Interviewer: Two sequences to start with. The target is a coil-containing protein from an unclassified member of the Caudoviricetes, the tailed phages: MKDLLLVVRPDGEEIRVNLNDTYPNCSFRLVSEAKQKKPRHLDEFIVEHLAFEPQGRVHGDMLIRAFKRAHHTSLSDRDISIALSTALRLRGADKSVVSIKGIKLQGYKGVRLL
The binder is an antibody Fv, with a heavy and a light variable domain, each numbered sequentially along its own chain: VH: QVQLKQSDAELVKPGASVKISCKASGYTFNNPLMHWVKQKPEQGLDWIGYINIYRGNTKYNEKFKDKVTLTADKSSSTASMHLNSLTSEDSAVYFCKRYYNLREYWGQGTTLTVSS VL: DILMTQSHKFMSTSVGDRVSITCKASQDIDDDLAWYQQKPGRSPKVLIYSASKRNTGVPDRFTGSGSGTDFTLTISNVQSEDLTDYFCQQDYDDPTTFGVGTKLELK

Here is the predicted structure of the unmutated complex.
């Protein structure tokens, strides 16, 4: 059985997401926002600014700056970092020290910034 | 199930233009990029560039930026590569490629023959 | 652009043998290297990414090793279907670039 999510963008475009492909071996249920706070626009940011690919690399600081530039948020860097870590790990990226052009910093493998 | 279907082989004359298309089945928000790759006979692969299917923005390998224009049509889930001012050096097999859930998918390739 | 060099355009082997195909980068690319297989008339298929990580569904007789500038694809217990083209790709810096390939053929 496939669990499909229909995402409707502000311009009316519809995107169909197979939840089992995105989150393999998981069960799905709706939860109240009161249990966990997530930054607004996080899913939009991921769709528009990130690409998940096996050799992708990105530094965590670059992600935080890119999110803040795209959405002009008042969230702290720590709040953004926690939400990104959770969302990226669920999508198959691994947190690690990554080398980008010789610079080794904490970041993620399996995803890159566009 | 992800599939990339490319347009049929083309035989064209020097100086002409051609459009090669790649139709994707299924959308994914995890990787919006459609990549294009050139393969000449008995030679290696050249990465041409990509287009973001959702935003329409592009990135080109510098060696192709004056030869190639990438476009996308969201309504038909089709990306297109436009090649201008064709010469025999453009004769090659052209592939589209994309990622879905960290897996790599390729079109079947489109052979372009530029012959006088 | 980063040049990827495969010093042997052709290599001869026999079914059941062990063969190693090499790739050298013109600069340090850490482990940001992939290995591809391509059969005649077919599209490329990624075997190894990040220098040593086997892609899903790829037989364990394919192993990748190396980092920095020198990389190796080793095929143990060569099968008849393995007698085809192999090439490397760096994705360390733009533009991504490919080796010209090594054709593995029957001795």
């Amino acid at each position: 059985m496939k669990d499909l999510l229909l995402v409707v963008r502000p311009d009316g475009e519809e995107i169909r997401v197979n939840l089992n492909d995105t989150y393999p071996n998981c069960s799905f249920r709706l939860v109240s926002e009161a249990k966990q706070k997530k930054p607004r626009h996080l899913d939009e940011f991921i769709v528009e600014h990130l690409a998940f690919e096996p050799q992708g690399r990105v530094h965590g600081d670059m992600l935080i700056r890119a999110f803040k530039r795209a959405h002009h948020t008042s969230l702290s860097d720590r709040d953004i970092s926690i939400a990104l870590s959770t969302a990226l790990r669920l999508r198959g990226a691994d947190k690690s020290v990554v080398s980008i052009k010789g610079i080794k910093l904490q970041g993620y493998k399996g995803v890159r910034l566009l | 199930q992800v599939q990339l279907k490319q347009s049929d082989a083309e035989l064209v004359k020097p100086g002409a233009s051609v459009k090669i298309s790649c139709k994707a089945s299924g959308y994914t928000f995890n990787n919006p990029l459609m990549h294009w790759v050139k393969q000449k006979p008995e030679q290696g692969l050249d990465w041409i560039g990509y287009i973001n299917i959702y935003r329409g923005n592009t990135k080109y390998n510098e060696k192709f930026k004056d030869k190639v224009t990438l476009t996308a049509d969201k309504s038909s889930s089709t990306a297109s590569m436009h090649l201008n001012s064709l010469t025999s050096e453009d004769s090659a097999v052209y592939f589209c490629k994309r990622y879905y859930n960290l897996r790599e998918y390729w079109g079947q390739g489109t052979t372009l023959t530029v012959s006088s | 652009d980063i040049l990827m060099t495969q010093s042997h355009k052709f290599m001869s082997t026999s079914v059941g043998d062990r063969v190693s195909i090499t790739c050298k980068a013109s600069q340090d690319i850490d482990d940001d290297l992939a290995w591809y297989q391509q059969k005649p008339g077919r599209s490329p298929k990624v075997l190894i990414y990040s220098a040593s990580k086997r892609n899903t569904g790829v037989p364990d007789r394919f192993t990748g090793s190396g980092s920095g500038t020198d990389f190796t694809l080793t095929i143990s217990n060569v099968q008849s279907e393995d007698l085809t083209d192999y090439f490397c790709q760096q994705d360390y810096d733009d533009p991504t670039t490919f080796g010209v390939g090594t054709k593995l053929e029957l001795k």
Where on the target does the antibody sit?

Designer: On a patch built from several segments. The target offers V47 and E48 from a helix, A51 and F52 from a strand, and the loop E53, P54 and Q55, with R57 just beyond. S99, K101, G102 and the C-terminal L114 complete much of the surface. In the starting model, heavy L33 packs against A51 and L114, heavy Y99 covers E53 and P54, and heavy L102 reaches F52, E53, G92 and G110. On the light side, D30 and D31 pair with R57, while D93 pairs with K101. No one has measured binding here: the structures and the outcomes alike come from a structure prediction model.

Interviewer: Begin in CDR-H1, with heavy L33V. What does that mutation do?

Designer: It comes out ahead in the prediction, so V33 is carried forward in the current lead. L33 touches the target's A51 and L114; V33 keeps only L114. Nearby, heavy H35 gains an H-bond to E53 and heavy Y50 now packs on L114, though heavy N31 loses its H-bond to E53 and two light-chain polar contacts disappear. The smaller side chain may leave room for H35 and Y50 to engage.

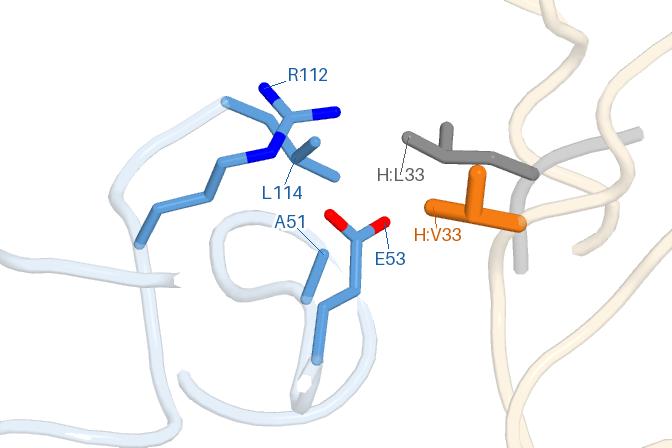
Heavy L33V, with the old side chain in gray, the new one in orange and target residues A51, E53, R112 and L114 in blue. Here and below, any dashes link polar atoms that lie close in one sampled model; the discussion ignores those that don't recur across predictions.

Interviewer: Take the same position the other way in size: heavy V33Y.

Designer: The modelled interface deteriorates, and the current lead keeps V33. That valine rests on the target's L114. With Y33 the prediction doesn't settle on a binding arrangement, so there are no new contacts to read. A likely reason is bulk: tyrosine is much larger than valine.

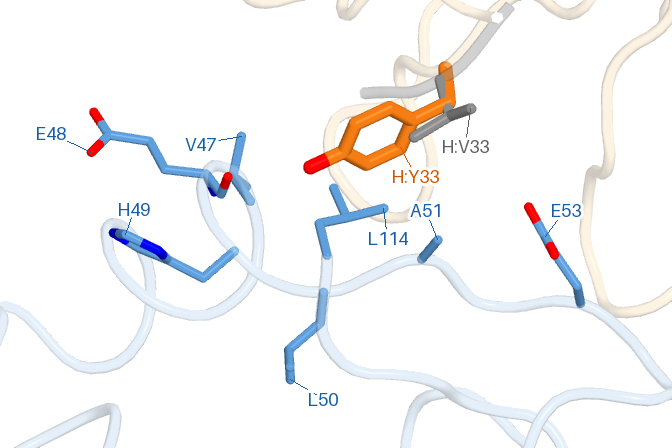
Heavy V33Y laid onto the earlier design's pose, near target residues V47, E48, H49, L50, A51, E53 and L114.

Interviewer: The next candidate changes both chains, with heavy P32I and light D30S.

Designer: Together they are predicted to be deleterious, so neither is kept. In the current lead, heavy P32 packs on the target's V47 and light D30 H-bonds to S99. The altered pair yields no dependable arrangement. Serine removes a negative charge from a region containing the target's R57, which may contribute, but this candidate can't divide the blame between the two mutations.

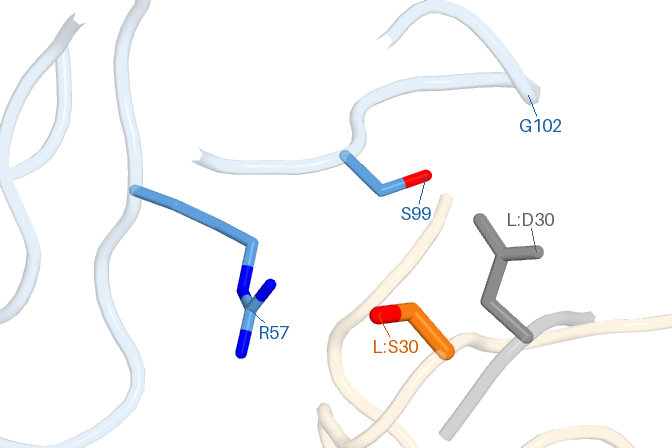
Light D30S, shown with target residues R57, S99 and G102.

Interviewer: Back to heavy 33. What about phenylalanine, V33F?

Designer: It falls far behind in the prediction, and V33 stays. The valine's contact with the target's L114 gives way to a model with no trustworthy placement. Phenylalanine is greasy like valine, so polarity isn't the obvious problem; size is the more likely one, as with tyrosine.

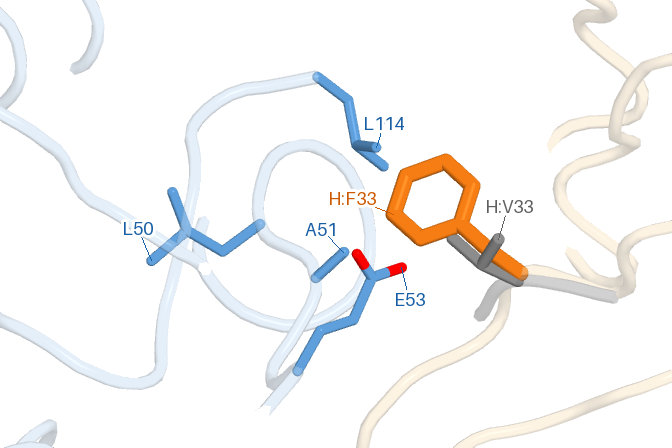
Heavy V33F laid onto the earlier design's pose, near target residues L50, A51, E53 and L114.

Interviewer: And heavy N30D, at the edge of the same loop?

Designer: It is predicted to be neutral, and the current lead is unchanged. In that lead, neither N30 nor D30 holds a lasting contact with the target. The added charge probably has little nearby to help or harm.

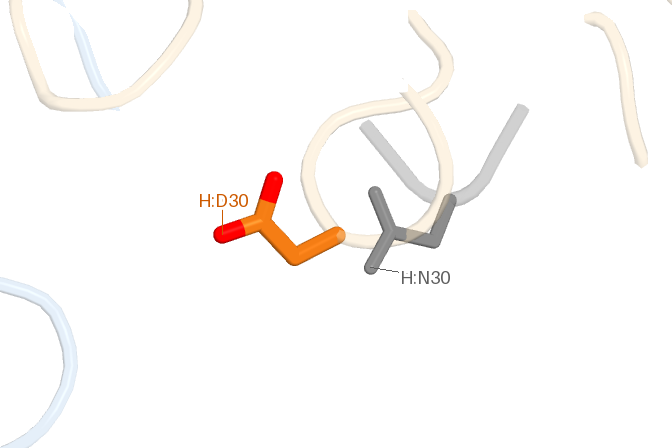
Heavy N30D, with the old binder laid onto the new pose and no target residue close enough to draw.

Interviewer: Heavy V33N keeps the side chain small but makes it polar. How does it fare?

Designer: It is computed to be strongly unfavorable, so V33 remains. The valine packs on the target's L114, while the asparagine version produces no reliable interface. Asparagine is close to valine in size, so the likely trouble is a polar group set against a greasy leucine.

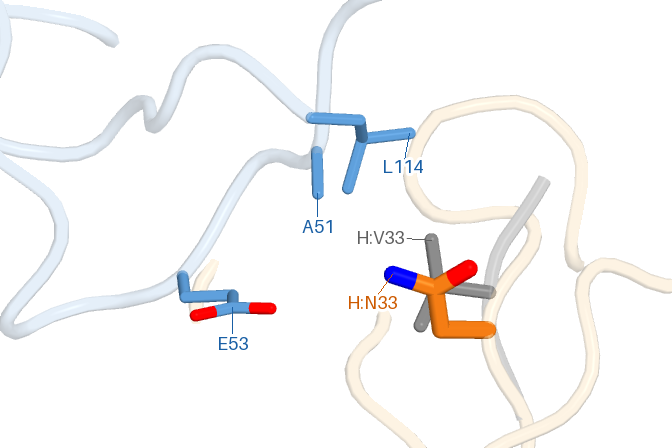
Heavy V33N, shown with target residues A51, E53 and L114.

Interviewer: What happens with heavy H35Q?

Designer: The modelled interface deteriorates badly, and H35 stays. The histidine H-bonds to the target's E53; with Q35, the prediction finds no stable way to dock. Glutamine can also form H-bonds, so the lost contact alone doesn't explain so large a drop.

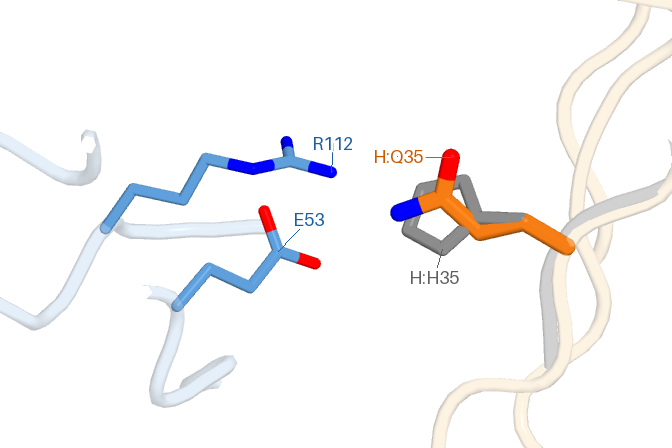
Heavy H35Q laid onto the earlier design's pose, near target residues E53 and R112.

Interviewer: Moving to CDR-H2, consider heavy R55T.

Designer: This one is predicted to be beneficial, and T55 joins V33 in the current lead. R55 packs on the target's E48 and H-bonds to H49. T55 retains only the E48 packing, and light D32 also loses its salt bridge with R57. On paper that is a poorer set of contacts, so they don't explain the gain.

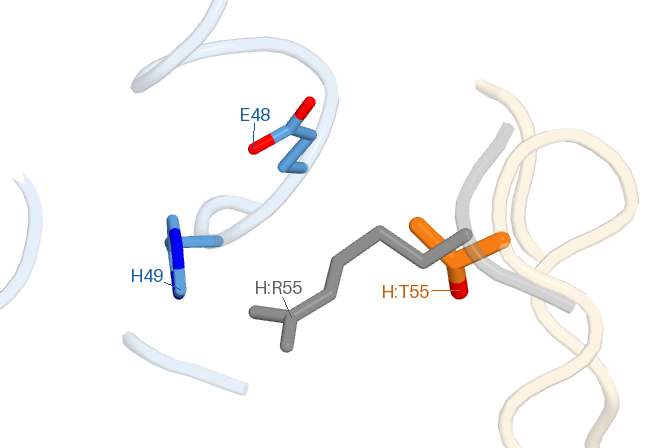
Heavy R55T, shown with target residues E48 and H49.

Interviewer: Now a candidate that trims an aromatic on each chain: heavy Y99G with light Y49L.

Designer: It ranks far behind, and both tyrosines stay. Heavy Y99 packs on the target's E53 and P54, and light Y49 on P54 and Q55, so the two share a proline. Neither replacement is placed with any certainty. Losing aromatic surface over P54 is a reasonable suspect, but the pair doesn't show which loss matters more.

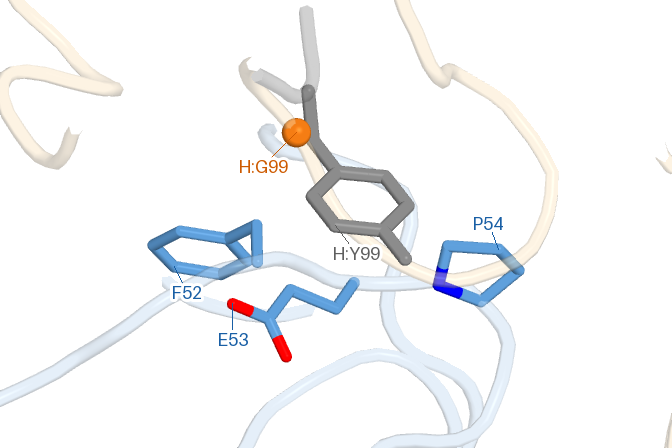
Heavy Y99G laid onto the earlier design's pose, near target residues F52, E53 and P54.

Interviewer: Two light-chain mutations come next, L33V and D91A.

Designer: The candidate comes out ahead, and both mutations enter the current lead. D91 sits near the target's E53, negative beside negative; A91 packs on Q55 instead. Light L33 has no lasting contact, and V33 only grazes Q55. Light D32 also regains its salt bridge with R57. Relief of the charge repulsion at 91 may help, though the two mutations aren't separated.

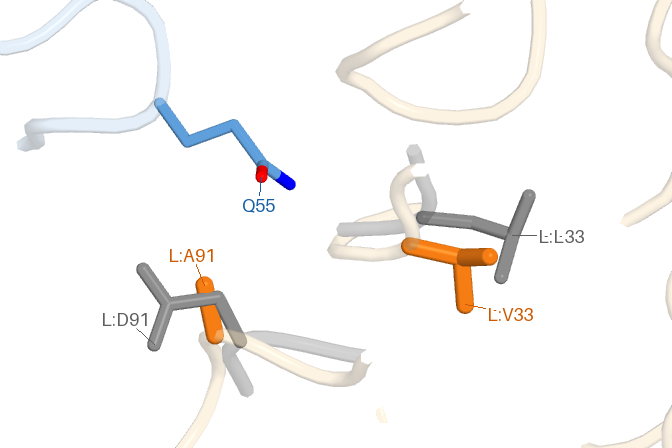
Light L33V and D91A, shown with target residue Q55.

Interviewer: Light D30 returns, this time alone, as D30L.

Designer: It is predicted to be severely deleterious, so D30 stays. The aspartate's H-bond to the target's S99 shrinks to a glancing touch from L30, and light D32 no longer packs on R57. Leucine offers neither charge nor an H-bonding side chain, which probably suits this polar corner poorly.

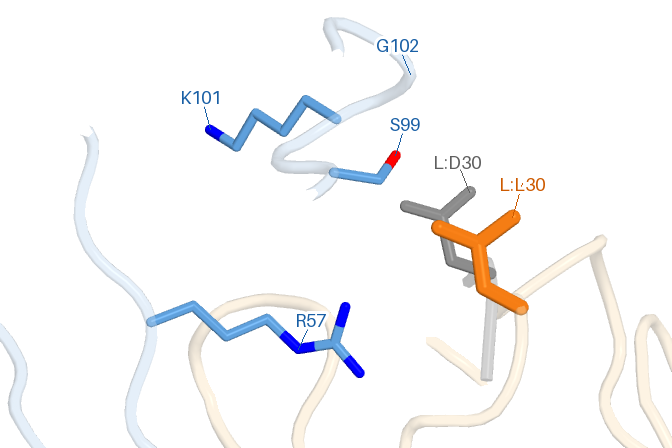
Light D30L, shown with target residues R57, S99, K101 and G102.

Interviewer: And heavy Y99 by itself, changed to asparagine?

Designer: Y99N falls behind in the prediction, and the tyrosine is retained. Y99 packs on both E53 and P54 of the target; N99 reaches only E53. The likely cost is the broad aromatic surface that covers the proline.

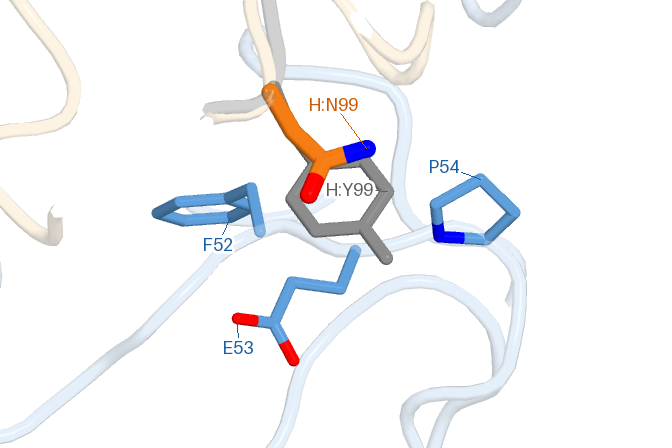
Heavy Y99N, shown with target residues F52, E53 and P54.

Interviewer: What about heavy L102V combined with light A34R?

Designer: The combination is computed to be highly unfavorable, and neither mutation is kept. Heavy L102 packs on the target's F52, E53, P54, G92 and G110, whereas V102 holds only G92. Light A34 grazes Q55, and R34 merely grazes P54. The whole binder also shifts to a different pose. The shorter valine may fill the site less well, but arginine's bulk and charge could equally be responsible.

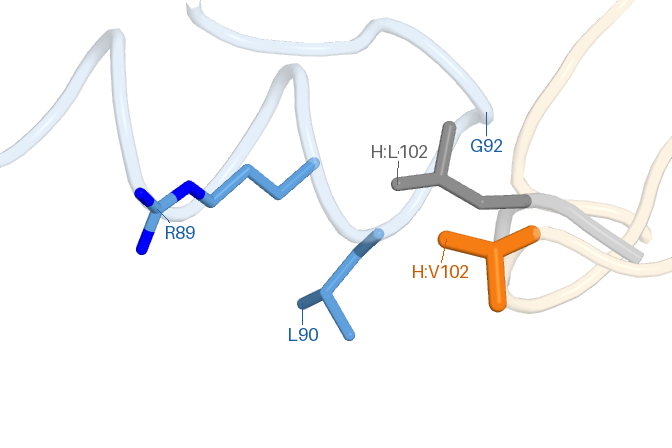
Heavy L102V, with the old binder laid onto the new pose near target residues R89, L90 and G92.

Interviewer: Light D30N is a subtler change: nearly the same shape, without the charge.

Designer: Even so, the modelled interface deteriorates, and D30 stays. N30 keeps the H-bond to the target's S99, so that bond can't be the whole story. Light Y92 loses its packing on K101. The missing negative charge, in a neighborhood that includes R57 and K101, is the likeliest reason.

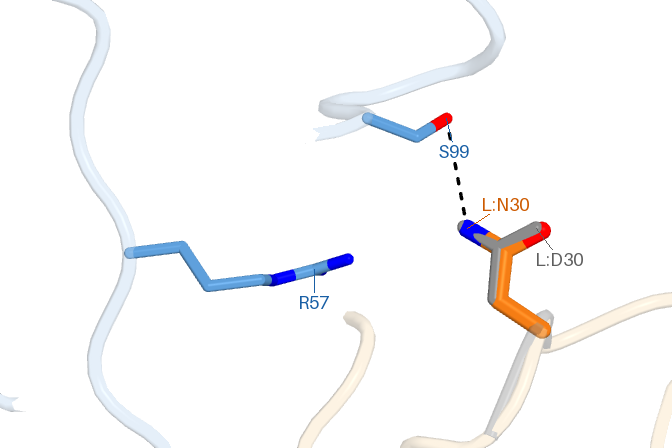
Light D30N, with the old binder laid onto the new pose near target residues R57 and S99.

Interviewer: Then heavy Y50G, in CDR-H2.

Designer: It lands far behind the current lead, which keeps Y50. The tyrosine packs on the target's L114, and glycine leaves no lasting contact there. Heavy N31 picks up packing on A51, evidently not enough to compensate. Glycine has no side chain to cover the leucine, which probably accounts for the loss.

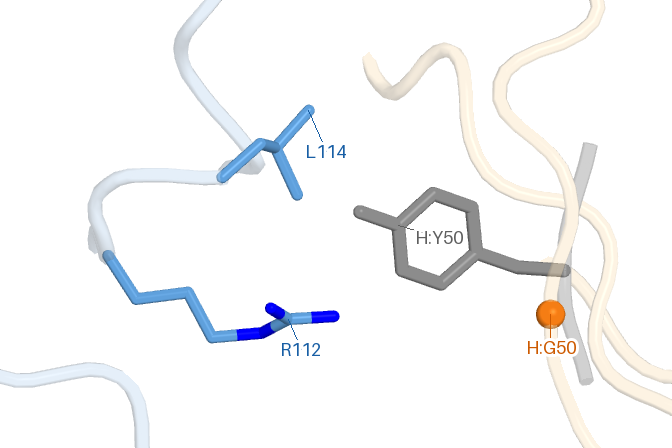
Heavy Y50G, shown with target residues R112 and L114.

Interviewer: Light D32L swaps an acid for a greasy side chain. What does the model make of it?

Designer: It is computed to be favorable, and L32 is carried forward. D32 packs on the target's R57 and forms a salt bridge with it. L32 gives up the salt bridge but packs on both Q55 and R57. The added packing may outweigh the lost charge pair, particularly as light D31 still pairs with R57.

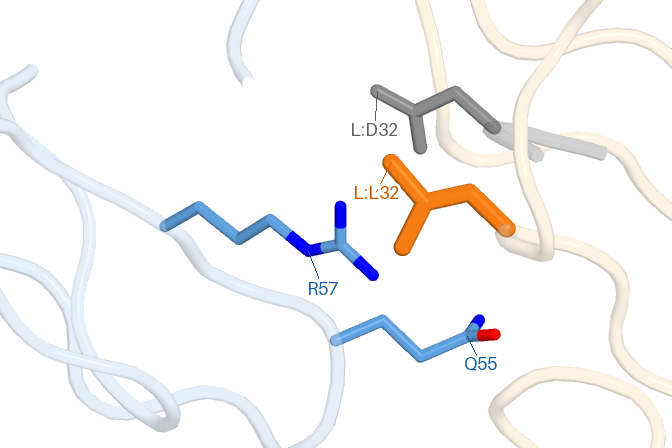
Light D32L, shown with target residues Q55 and R57.

Interviewer: One candidate pairs heavy N30T with light D30E. Does it change anything?

Designer: It's essentially level with the current lead, which stays as it is. Heavy T30, like N30, only brushes the target. Light E30 keeps the H-bond to S99 and adds a salt bridge with R57 and an H-bond to the backbone of G102, yet no overall gain appears. Preserving the negative charge may be why position 30 tolerates this change, though the pairing could hide small opposing effects.

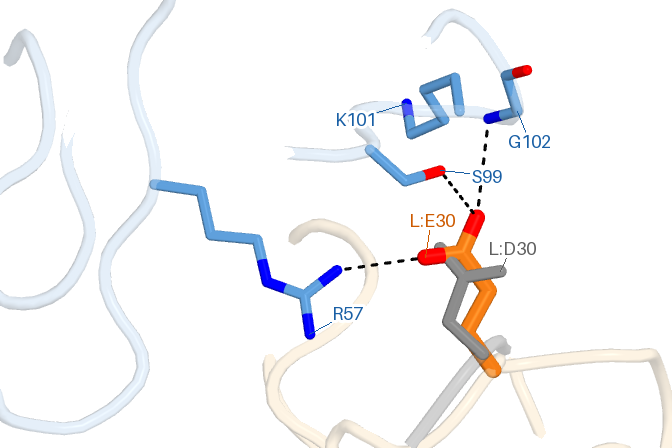
Light D30E, shown with target residues R57, S99, K101 and G102.

Interviewer: So which design finishes best, and how does it compare with the start?

Designer: The best is the lead that includes light D32L. It carries heavy L33V and R55T with light L33V, D91A and D32L, and is predicted to be far better than the starting antibody. Its full sequence is: VH: QVQLKQSDAELVKPGASVKISCKASGYTFNNPVMHWVKQKPEQGLDWIGYINIYTGNTKYNEKFKDKVTLTADKSSSTASMHLNSLTSEDSAVYFCKRYYNLREYWGQGTTLTVSS VL: DILMTQSHKFMSTSVGDRVSITCKASQDIDDLVAWYQQKPGRSPKVLIYSASKRNTGVPDRFTGSGSGTDFTLTISNVQSEDLTDYFCQQAYDDPTTFGVGTKLELK

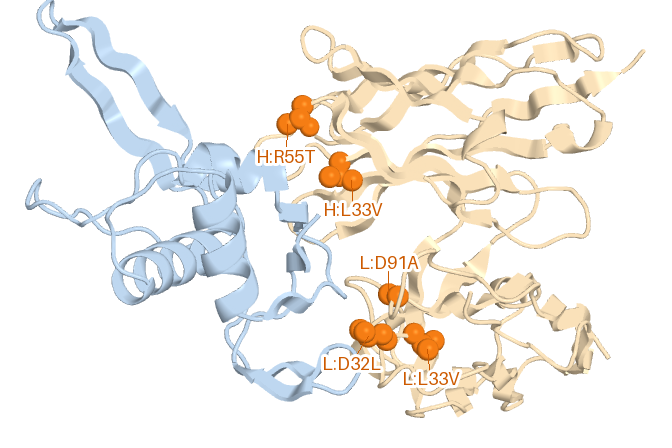
The whole final complex, with the target in pale blue, the binder in pale orange and the side chains that differ from the start as orange spheres.

Interviewer: What does this target want from a binder?

Designer: The predictions favor a compact, greasy side chain at heavy 33, facing L114: valine beats leucine, while tyrosine, phenylalanine and asparagine all lose. They favor keeping the aromatic Y50 against L114 rather than glycine, Y99 over E53 and P54, and H35 beside E53. Heavy L102 fills a broad contact and looks worth keeping, but its only test came with a second mutation.

On the light chain, position 30 favors a negative charge near S99 and R57. Serine, leucine and asparagine fare worse, although serine was tested in a pair; glutamate holds level, also in a pair. An acid isn't wanted everywhere, though. Leucine is favored at 32, against Q55 and R57, and alanine at 91 appears better than an acid facing E53, with the doubt that light L33V came with it. D31 and D93 pair with R57 and K101 in the final model, but no mutation tests them.

Heavy 55 favors threonine over arginine for reasons the contacts don't reveal, and heavy 30 seems tolerant. The main things to avoid are bulk or polarity at heavy 33, loss of the aromatics at heavy 50 and 99, and loss of the negative charge at light 30.